Designing a minibinder against an ABM domain-containing protein

The target was an ABM domain-containing protein from a Chloroflexota bacterium.

Target sequence: MIVRALRLRVARPRVATFNALMRRQLALMREQPGLIYVRLARRILGDGGEEAILFEEWADADSLYAWVGPRLTEPRLVAGARELTEEIAVAHYEMLPEEGERDDAVDDQLPADVATPEFEGRAPGG

Starting binder sequence: RKYSKAFFVIWPSGKKLSEKQRKFLKKLRKKGVRVFVFYVDDEDLSSLKAFLLDKNGNLYELIEE

This is the structural model for those sequences.
């Protein structure tokens, strides 16, 4: 199991268009074989721009490779989205099995996108 | 076969999660929800550090590829 994170920065004038494109991105990705989970997190910066993190969880390297292609460090975003960003950083993390980890089914009633209400955010980077 | 749910936390580098937050995340983990904690630095996009919450409530740093 592989976690892929794209950390992106978008200037204020481009935020609305970027977020519309990212809705299309999420819809496309949810159709991809081997994608276990995808989520976009965003926060507003002090200058009105946004920072976003696209979390991707892939079942295995083969599924991720089929999605991204031969260069895993390249972002794969719907047309036009990359050009709207000021910066992109891509990272991958391999999940090692925990001792005693099982594949037992779990009830999916838990909120998958619960916000962190106790988060004491930093002032936007200036 | 269905995969277990995942919960993602984004947190400022150098700050600790509160006891209330730790209790909540530990409850999720005990229910089989995979819990990831990402520490970010507002001044450096490449500084992302990722952790998995284990069954005992300890953060286990993931190996960056």
């Amino acid at each position: 199991m592989i976690v892929r994170a794209l950390r992106l920065r978008v200037a204020r004038p481009r935020v609305a268009t970027f977020n519309a494109l990212m809705r299309r991105q999420l819809a496309l990705m949810r159709e991809q074989p081997g994608l276990i989970y995808v989520r976009l997190a965003r926060r507003i910066l002090g200058d009105g721009g946004e920072e976003a993190i696209l979390f991707e969880e892939w079942a295995d390297a083969d599924s991720l490779y089929a999605w991204v292609g031969p260069r895993l460090t390249e972002p794969r975003l719907v047309a036009g989205a990359r050009e709207l960003t000021e910066e992109i950083a891509v990272a991958h993390y391999e999940m090692l099995p925990e001792e005693g980890e099982r594949d037992d089914a779990v009830d999916d009633q838990l909120p998958a996108d619960v916000a962190t209400p106790e988060f004491e955010g930093r002032a936007p980077g200036g | 076969r269905k995969y277990s749910k995942a919960f993602f936390v984004i947190w400022p580098s150098g700050k600790k999660l509160s006891e209330k937050q730790r209790k909540f995340l530990k409850k999720l983990r005990k229910k089989g929800v995979r819990v990831f904690v990402f520490y970010v630095d507002d001044e450096d996009l490449s500084s992302l550090k990722a952790f998995l919450l284990d069954k005992n409530g300890n953060l286990y740093e993931l190996i960056e590829e």

All structures and binding effects were computed, and none was tested by experiment.

Mutant 1. The first change, p.Glu65Ile, was predicted to improve binding. The starting design had no reliable pose. In the mutant, the binder's terminal Ile65 lay against target Ile2, His92, Tyr93 and Glu94, and formed a backbone-to-backbone hydrogen bond with His92. A nonpolar side chain probably suited this strand surface better than a charged one. The mutant became the running best.

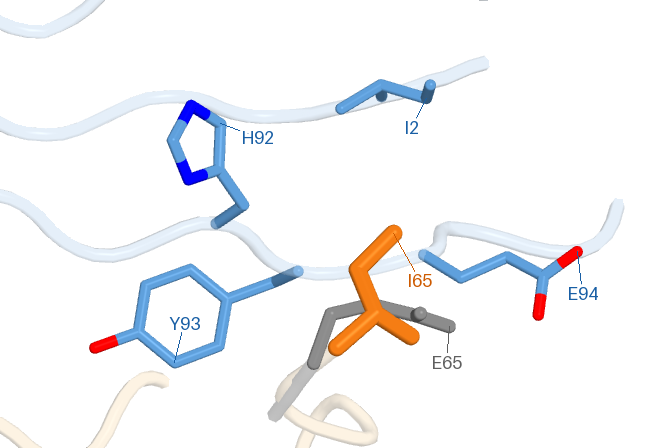
Position 65 in p.Glu65Ile, with the old side chain gray, the new one orange, and target Ile2, His92, Tyr93 and Glu94 blue. Here and below, any dashes link polar atoms that lie close in one sampled model; the text follows the consensus of the predictions, so the two can differ.

Mutant 2. With p.Phe7Lys, the binder was expected to bind far worse than the running best. Phe7, in its first strand, had rested on target Thr116, whereas the lysine mutant had no dependable pose. A charge was probably ill suited to this packing site.

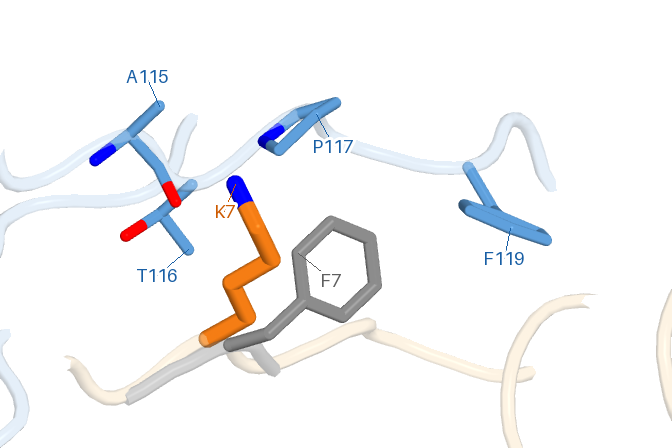
The p.Phe7Lys mutant laid onto the earlier pose, near target Thr116 and Phe119.

Mutant 3. As for p.Lys15Leu, predicted binding stayed about where it was. Neither residue at this loop position touched the target consistently, so the added hydrophobicity apparently found no partner.

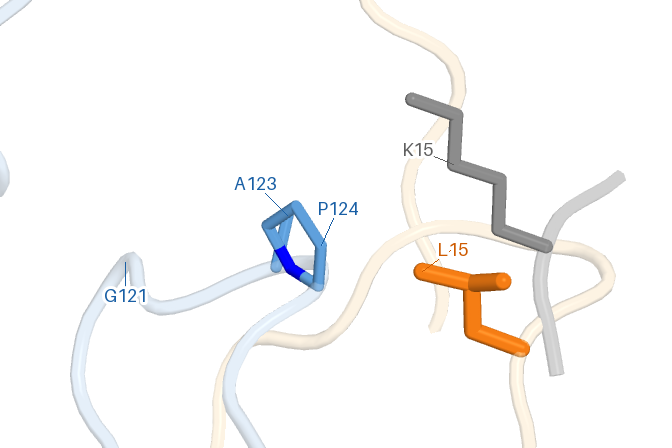
The p.Lys15Leu change near target Gly121, Ala123 and Pro124.

Mutant 4. For p.Arg34Tyr, the computed strength of binding shrank. Arg34, in the binder's second strand, had formed a salt bridge with target Glu57. Neutral tyrosine could not replace that charge pairing, which may explain why the pose became uncertain.

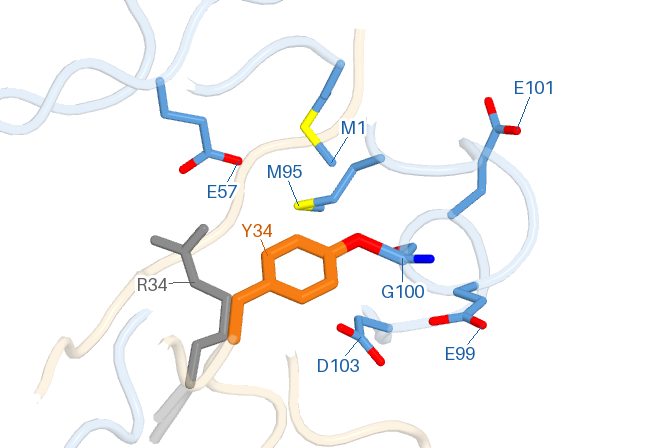
The p.Arg34Tyr change near target Glu57 and Met95.

Mutant 5. The modeled consequence of p.Gln21Met was that binding roughly held. Gln21, in the binder's helix, had leaned on target Phe119; methionine made no lasting contact. The pose shifted, with binder Trp11 leaving Phe119 and binder Leu52 reaching target Glu99. The change was not kept.

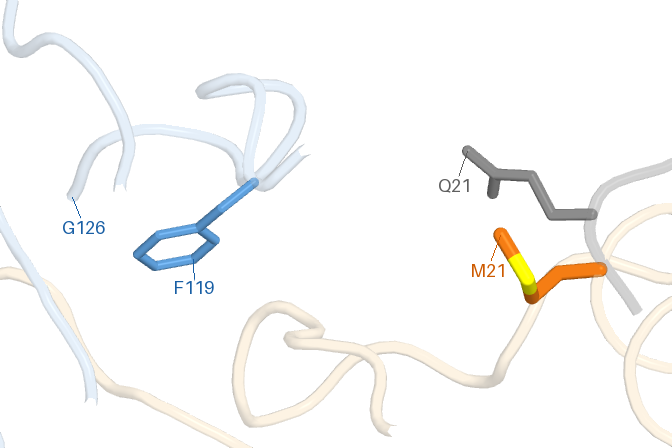
The p.Gln21Met change near target Phe119 and Gly126.

Mutant 6. With p.Lys2Tyr, the binder was predicted to bind about equally well. Lys2, in the opening loop, had only grazed target Asp107, and tyrosine found no stable partner, so little seemed to be at stake.

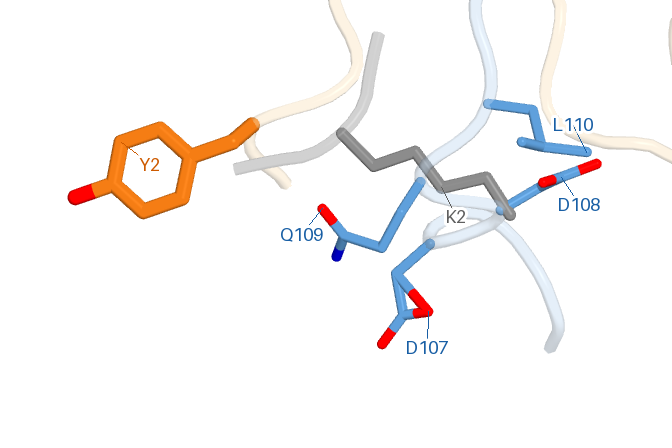
The p.Lys2Tyr change near target Asp107 to Leu110.

Mutant 7. When it came to p.Leu52Gln, expected binding hardly moved. Leu52, in the binder's third strand, had packed against target Met95, while polar glutamine merely brushed Met95 and Leu96. Binder Phe38, Leu45 and Tyr60 gained contacts with target Ala5, Arg9 and Leu96, respectively, perhaps compensating. Leucine stayed.

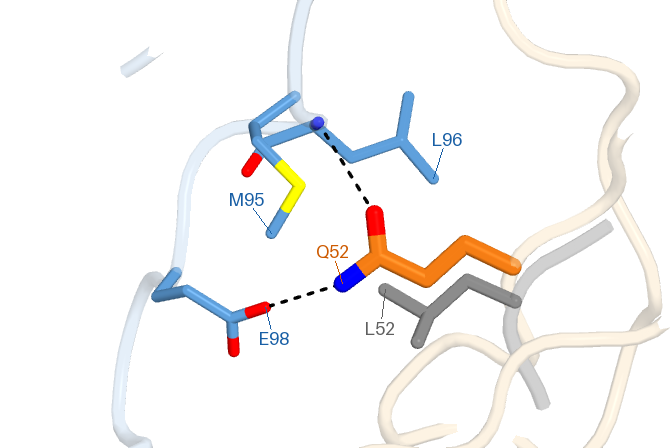
The p.Leu52Gln change near target Met95, Leu96 and Glu98.

Mutant 8. For p.Phe7Met, predicted binding strength persisted, although the pose shifted. Phenylalanine's packing on target Thr116 gave way to glancing contacts with Val114 and Thr116. Together with the lysine mutant, this suggested that nonpolar character mattered more here than the ring itself. Phe7 was retained.

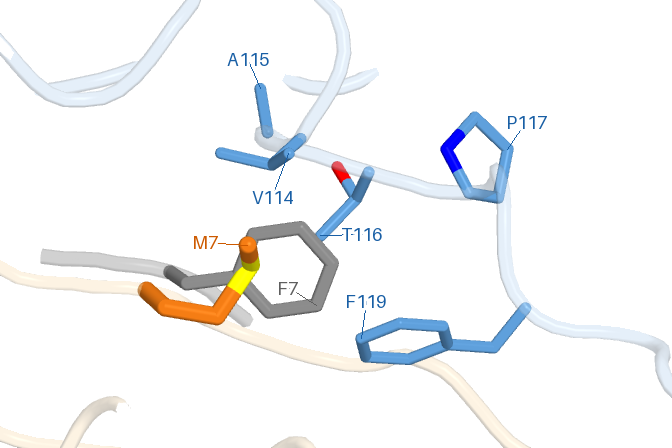
The p.Phe7Met change near target Val114, Thr116 and Phe119.

Mutant 9. The computed effect of p.Leu45Phe was a large improvement in binding. Leu45, in a binder loop, had packed on target Arg7, Glu87, Ile88 and Ala89, with a backbone hydrogen bond to Arg7. Phenylalanine preserved all of this and also reached Leu8 and Arg9, its broad ring probably covering the neighboring strands more fully. Elsewhere, binder Asp42 formed a salt bridge with Arg7, and binder Ile10 and Phe38 met target Arg43 and Ala5, respectively, while binder Leu52 left Met95. This mutant became the running best.

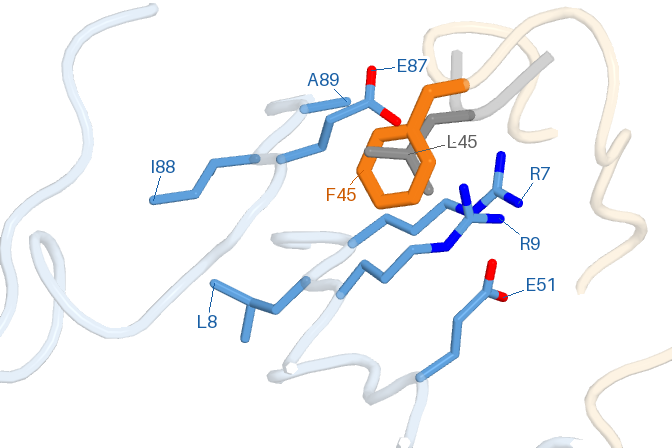
The p.Leu45Phe change near target Arg7 to Arg9 and Glu87 to Ala89.

Mutant 10. Once p.Ala50Leu was made, the binder was expected to bind better. Both residues at this third-strand position rested on target Tyr93, but the larger leucine plausibly filled the space beside the ring more snugly. Binder Leu62 gained contact with target Met95, and binder Ile65 lost contact with Glu94. The change was carried forward into the running best.

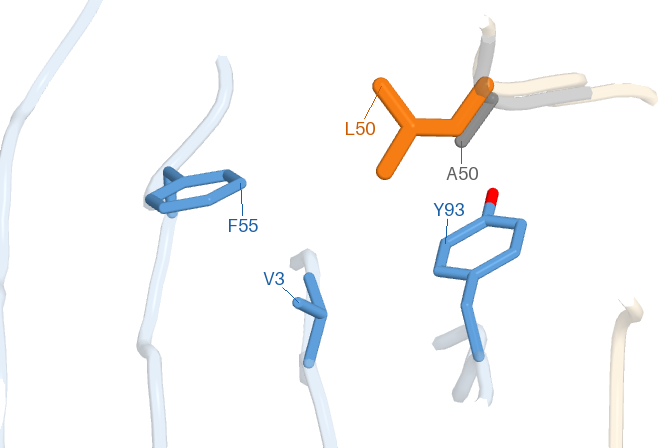
The p.Ala50Leu change near target Val3, Phe55 and Tyr93.

Mutant 11. As for p.Ile63Lys, modeled binding stayed much the same. Either loop residue hydrogen-bonded to target Glu94 backbone to backbone, an interaction that needs no particular side chain. Binder Ile65 regained Glu94, while binder Gln21 lost its hydrogen bond to the backbone of target Glu118. Isoleucine stayed.

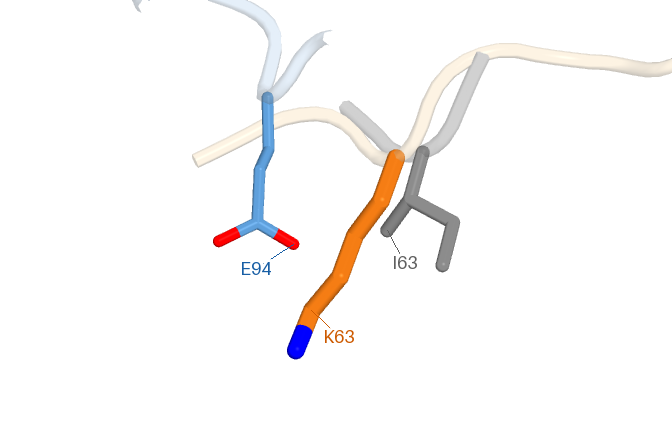
The p.Ile63Lys change beside target Glu94.

Mutant 12. For p.Leu48Met, the predicted strength of binding fell. Leu48, in the binder's third strand, had packed on target Arg7 and hydrogen-bonded through its backbone to Tyr93. Methionine kept both and extended to Ala89, Val90 and Ala91, but the pose shifted. Its longer, unbranched chain may have fitted less well despite touching more of the target.

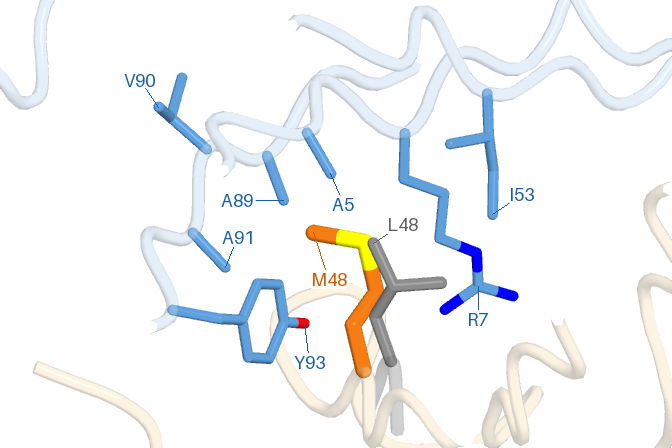
The p.Leu48Met change near target Arg7, Ala89 to Ala91 and Tyr93.

Mutant 13. The predicted consequence of p.Phe38Ala was far worse binding. Phe38, in the binder's second strand, had covered target Ala5, Ile53 and Phe55, whereas alanine reached only Phe55. Removing the ring probably left a gap over this hydrophobic patch. Binder Gln21 and Leu62 also lost their holds on target Glu118 and Met95, respectively.

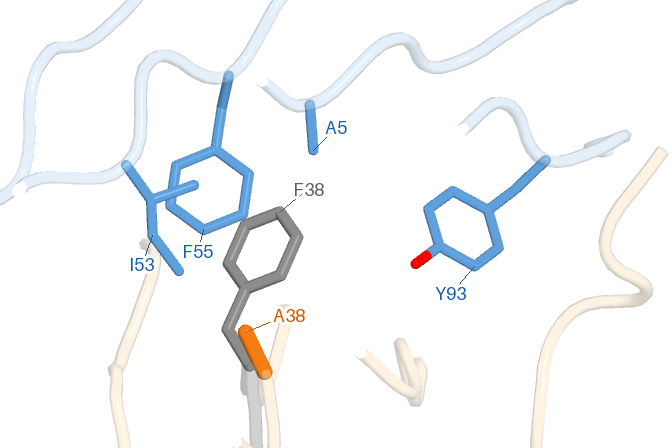
The p.Phe38Ala change near target Ala5, Ile53 and Phe55.

Mutant 14. With p.Leu52Arg, the binder was computed to bind about as well as before. Leucine had lain against target Glu99; arginine lay against Glu98 and formed a salt bridge with Glu101. Binder Arg29 added a salt bridge, and binder Tyr60 a hydrogen bond, to Glu98. These pairings suited the acidic stretch, but may have been too exposed to water to help. The change was not adopted.

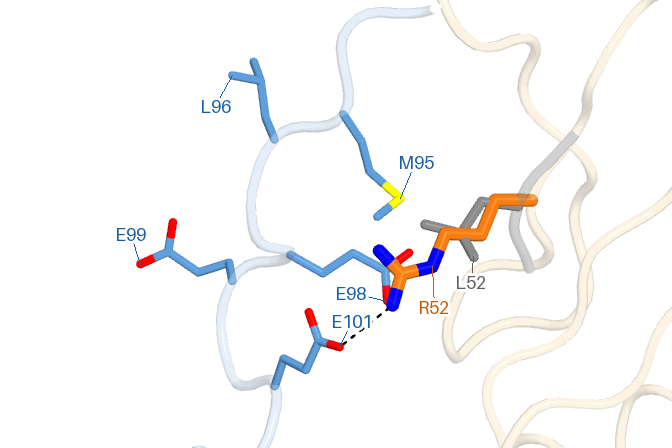
The p.Leu52Arg change near target Glu98, Glu99 and Glu101.

Mutant 15. When it came to p.Val9Phe, predicted binding got worse. Val9, in the binder's first strand, had packed on target Phe119, but phenylalanine held no consistent contact. Its neighbors also suffered: binder Phe8 left target Ala41, and binder Ile10 left Ala41 and Arg43. The ring was probably a poor fit for valine's place.

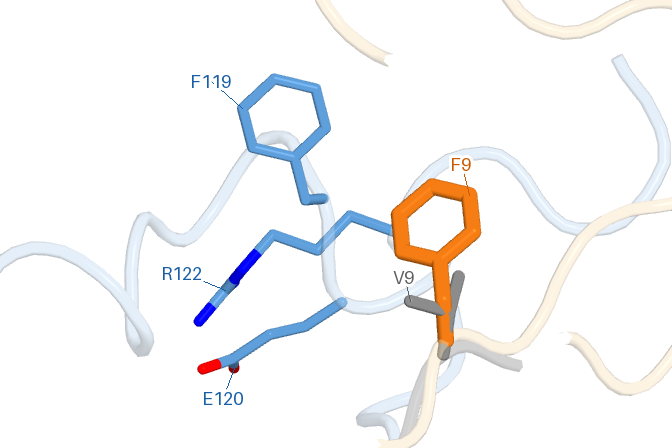
The p.Val9Phe change near target Phe119, Glu120 and Arg122.

Mutant 16. For p.Leu48Pro, expected binding strength declined. Proline retained leucine's packing on target Arg7 and the backbone hydrogen bond to Tyr93, but the backbone bond to Arg7 passed from binder Phe45 to Ser46. Proline's rigid ring may have distorted the strand and the preceding loop.

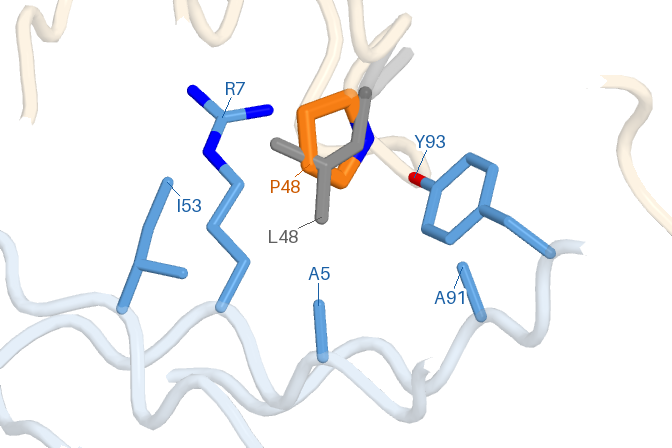
The p.Leu48Pro change near target Arg7, Ala91 and Tyr93.

Mutant 17. The modeled effect of p.Val9Thr was a severe weakening of binding. Threonine resembles valine in shape but replaces a methyl group with a hydroxyl, and it failed to sustain the contact with target Phe119. With both this change and phenylalanine unfavorable, the position appeared to need a side chain at once compact and nonpolar.

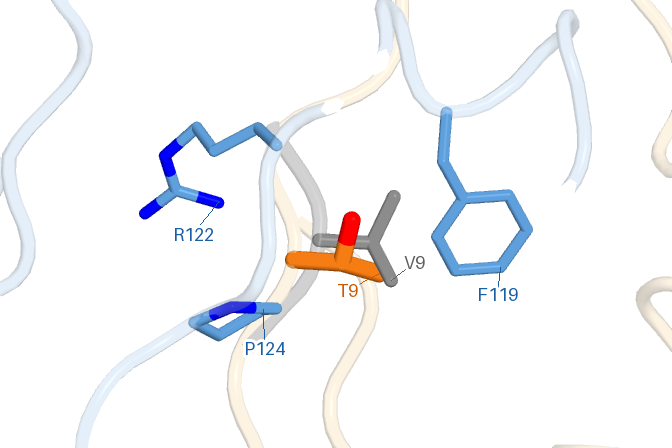
The p.Val9Thr change near target Phe119, Arg122 and Pro124.

Mutant 18. With p.Lys2Arg, the binder was expected to bind about equally well. Lys2 had no regular partner in the running best, while arginine, in a shifted pose, touched target Ile36 and formed a salt bridge with Glu57. Binder Gln21 lost its bond to target Glu118. The new contacts brought no net benefit, and lysine stayed.

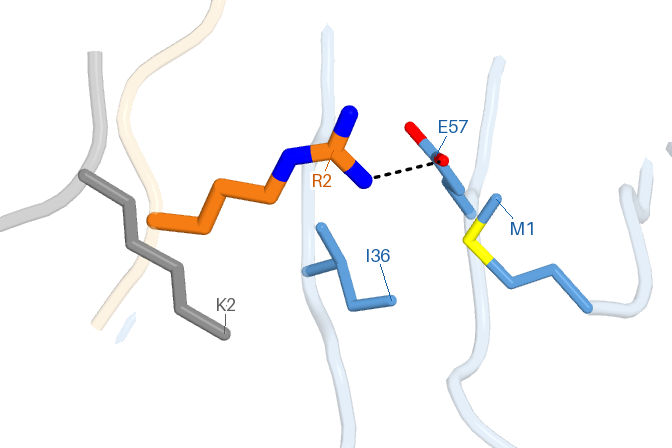
The p.Lys2Arg change near target Ile36 and Glu57, with the old binder laid onto the new pose.

Mutant 19. As for p.Leu48Trp, computed binding got far worse. Where leucine had packed only on target Arg7, tryptophan spread over Ala5, Leu6, Arg7, Ile53, Val90 and Ala91, but the backbone hydrogen bond to Tyr93 vanished. The pose shifted, and binder Leu62 left target Met95. As with methionine and proline, departing from leucine's shape seemed to disturb the local fit.

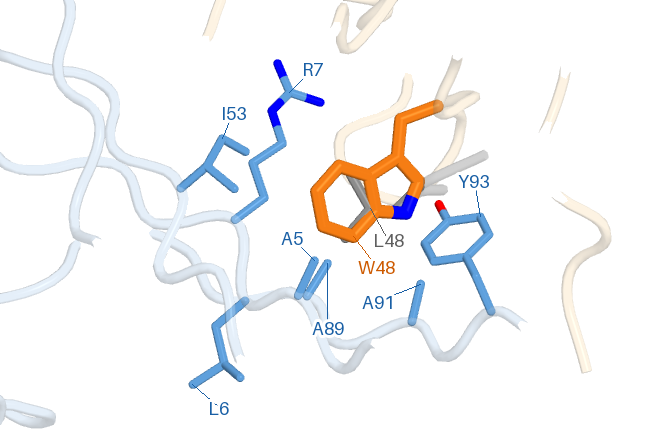
The p.Leu48Trp change near target Ala5 to Arg7, Ile53 and Tyr93.

The best design overall was mutant 10, which combined p.Glu65Ile, p.Leu45Phe and p.Ala50Leu. It had a confidently modeled interface and was predicted to bind far better than the starting design.

Final binder sequence: RKYSKAFFVIWPSGKKLSEKQRKFLKKLRKKGVRVFVFYVDDEDFSSLKLFLLDKNGNLYELIEI

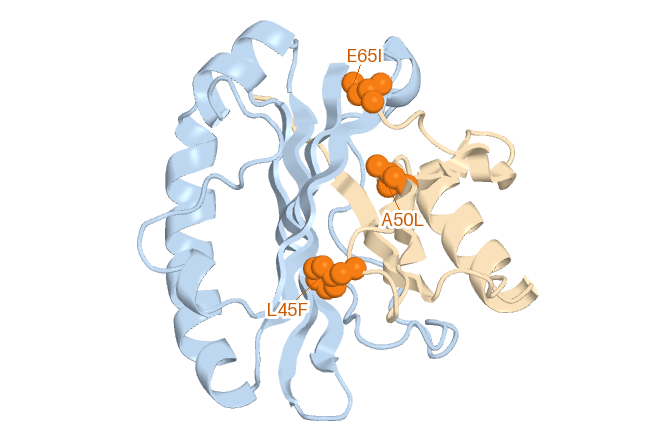
The final complex, with the target pale blue, the binder pale orange, and side chains that differ from the start as orange spheres.

The predictions favored nonpolar side chains fitted to the target's strands: on the binder, an aromatic ring at 45 between the Arg7–Arg9 and Glu87–Ala89 segments, another at 38 over Ala5, Ile53 and Phe55, leucine at 48 against Arg7, leucine at 50 against Tyr93, and isoleucine at 65 beside Ile2 and His92. Backbone hydrogen bonds from binder positions 45, 48, 63 and 65 accompanied this packing. The target's tail was best served by a compact hydrophobic residue at binder position 9, against Phe119, and a nonpolar one at 7. Arginine at 34, paired with target Glu57, was also worth keeping, whereas binder positions 2, 15, 21, 52 and 63 tolerated the changes tried.

The predictions disfavored lysine at 7, tyrosine at 34, a polar or bulky residue at 9, alanine at 38, and longer, larger or backbone-constraining residues at 48. Extra contacts, even salt bridges, did not by themselves improve predicted binding.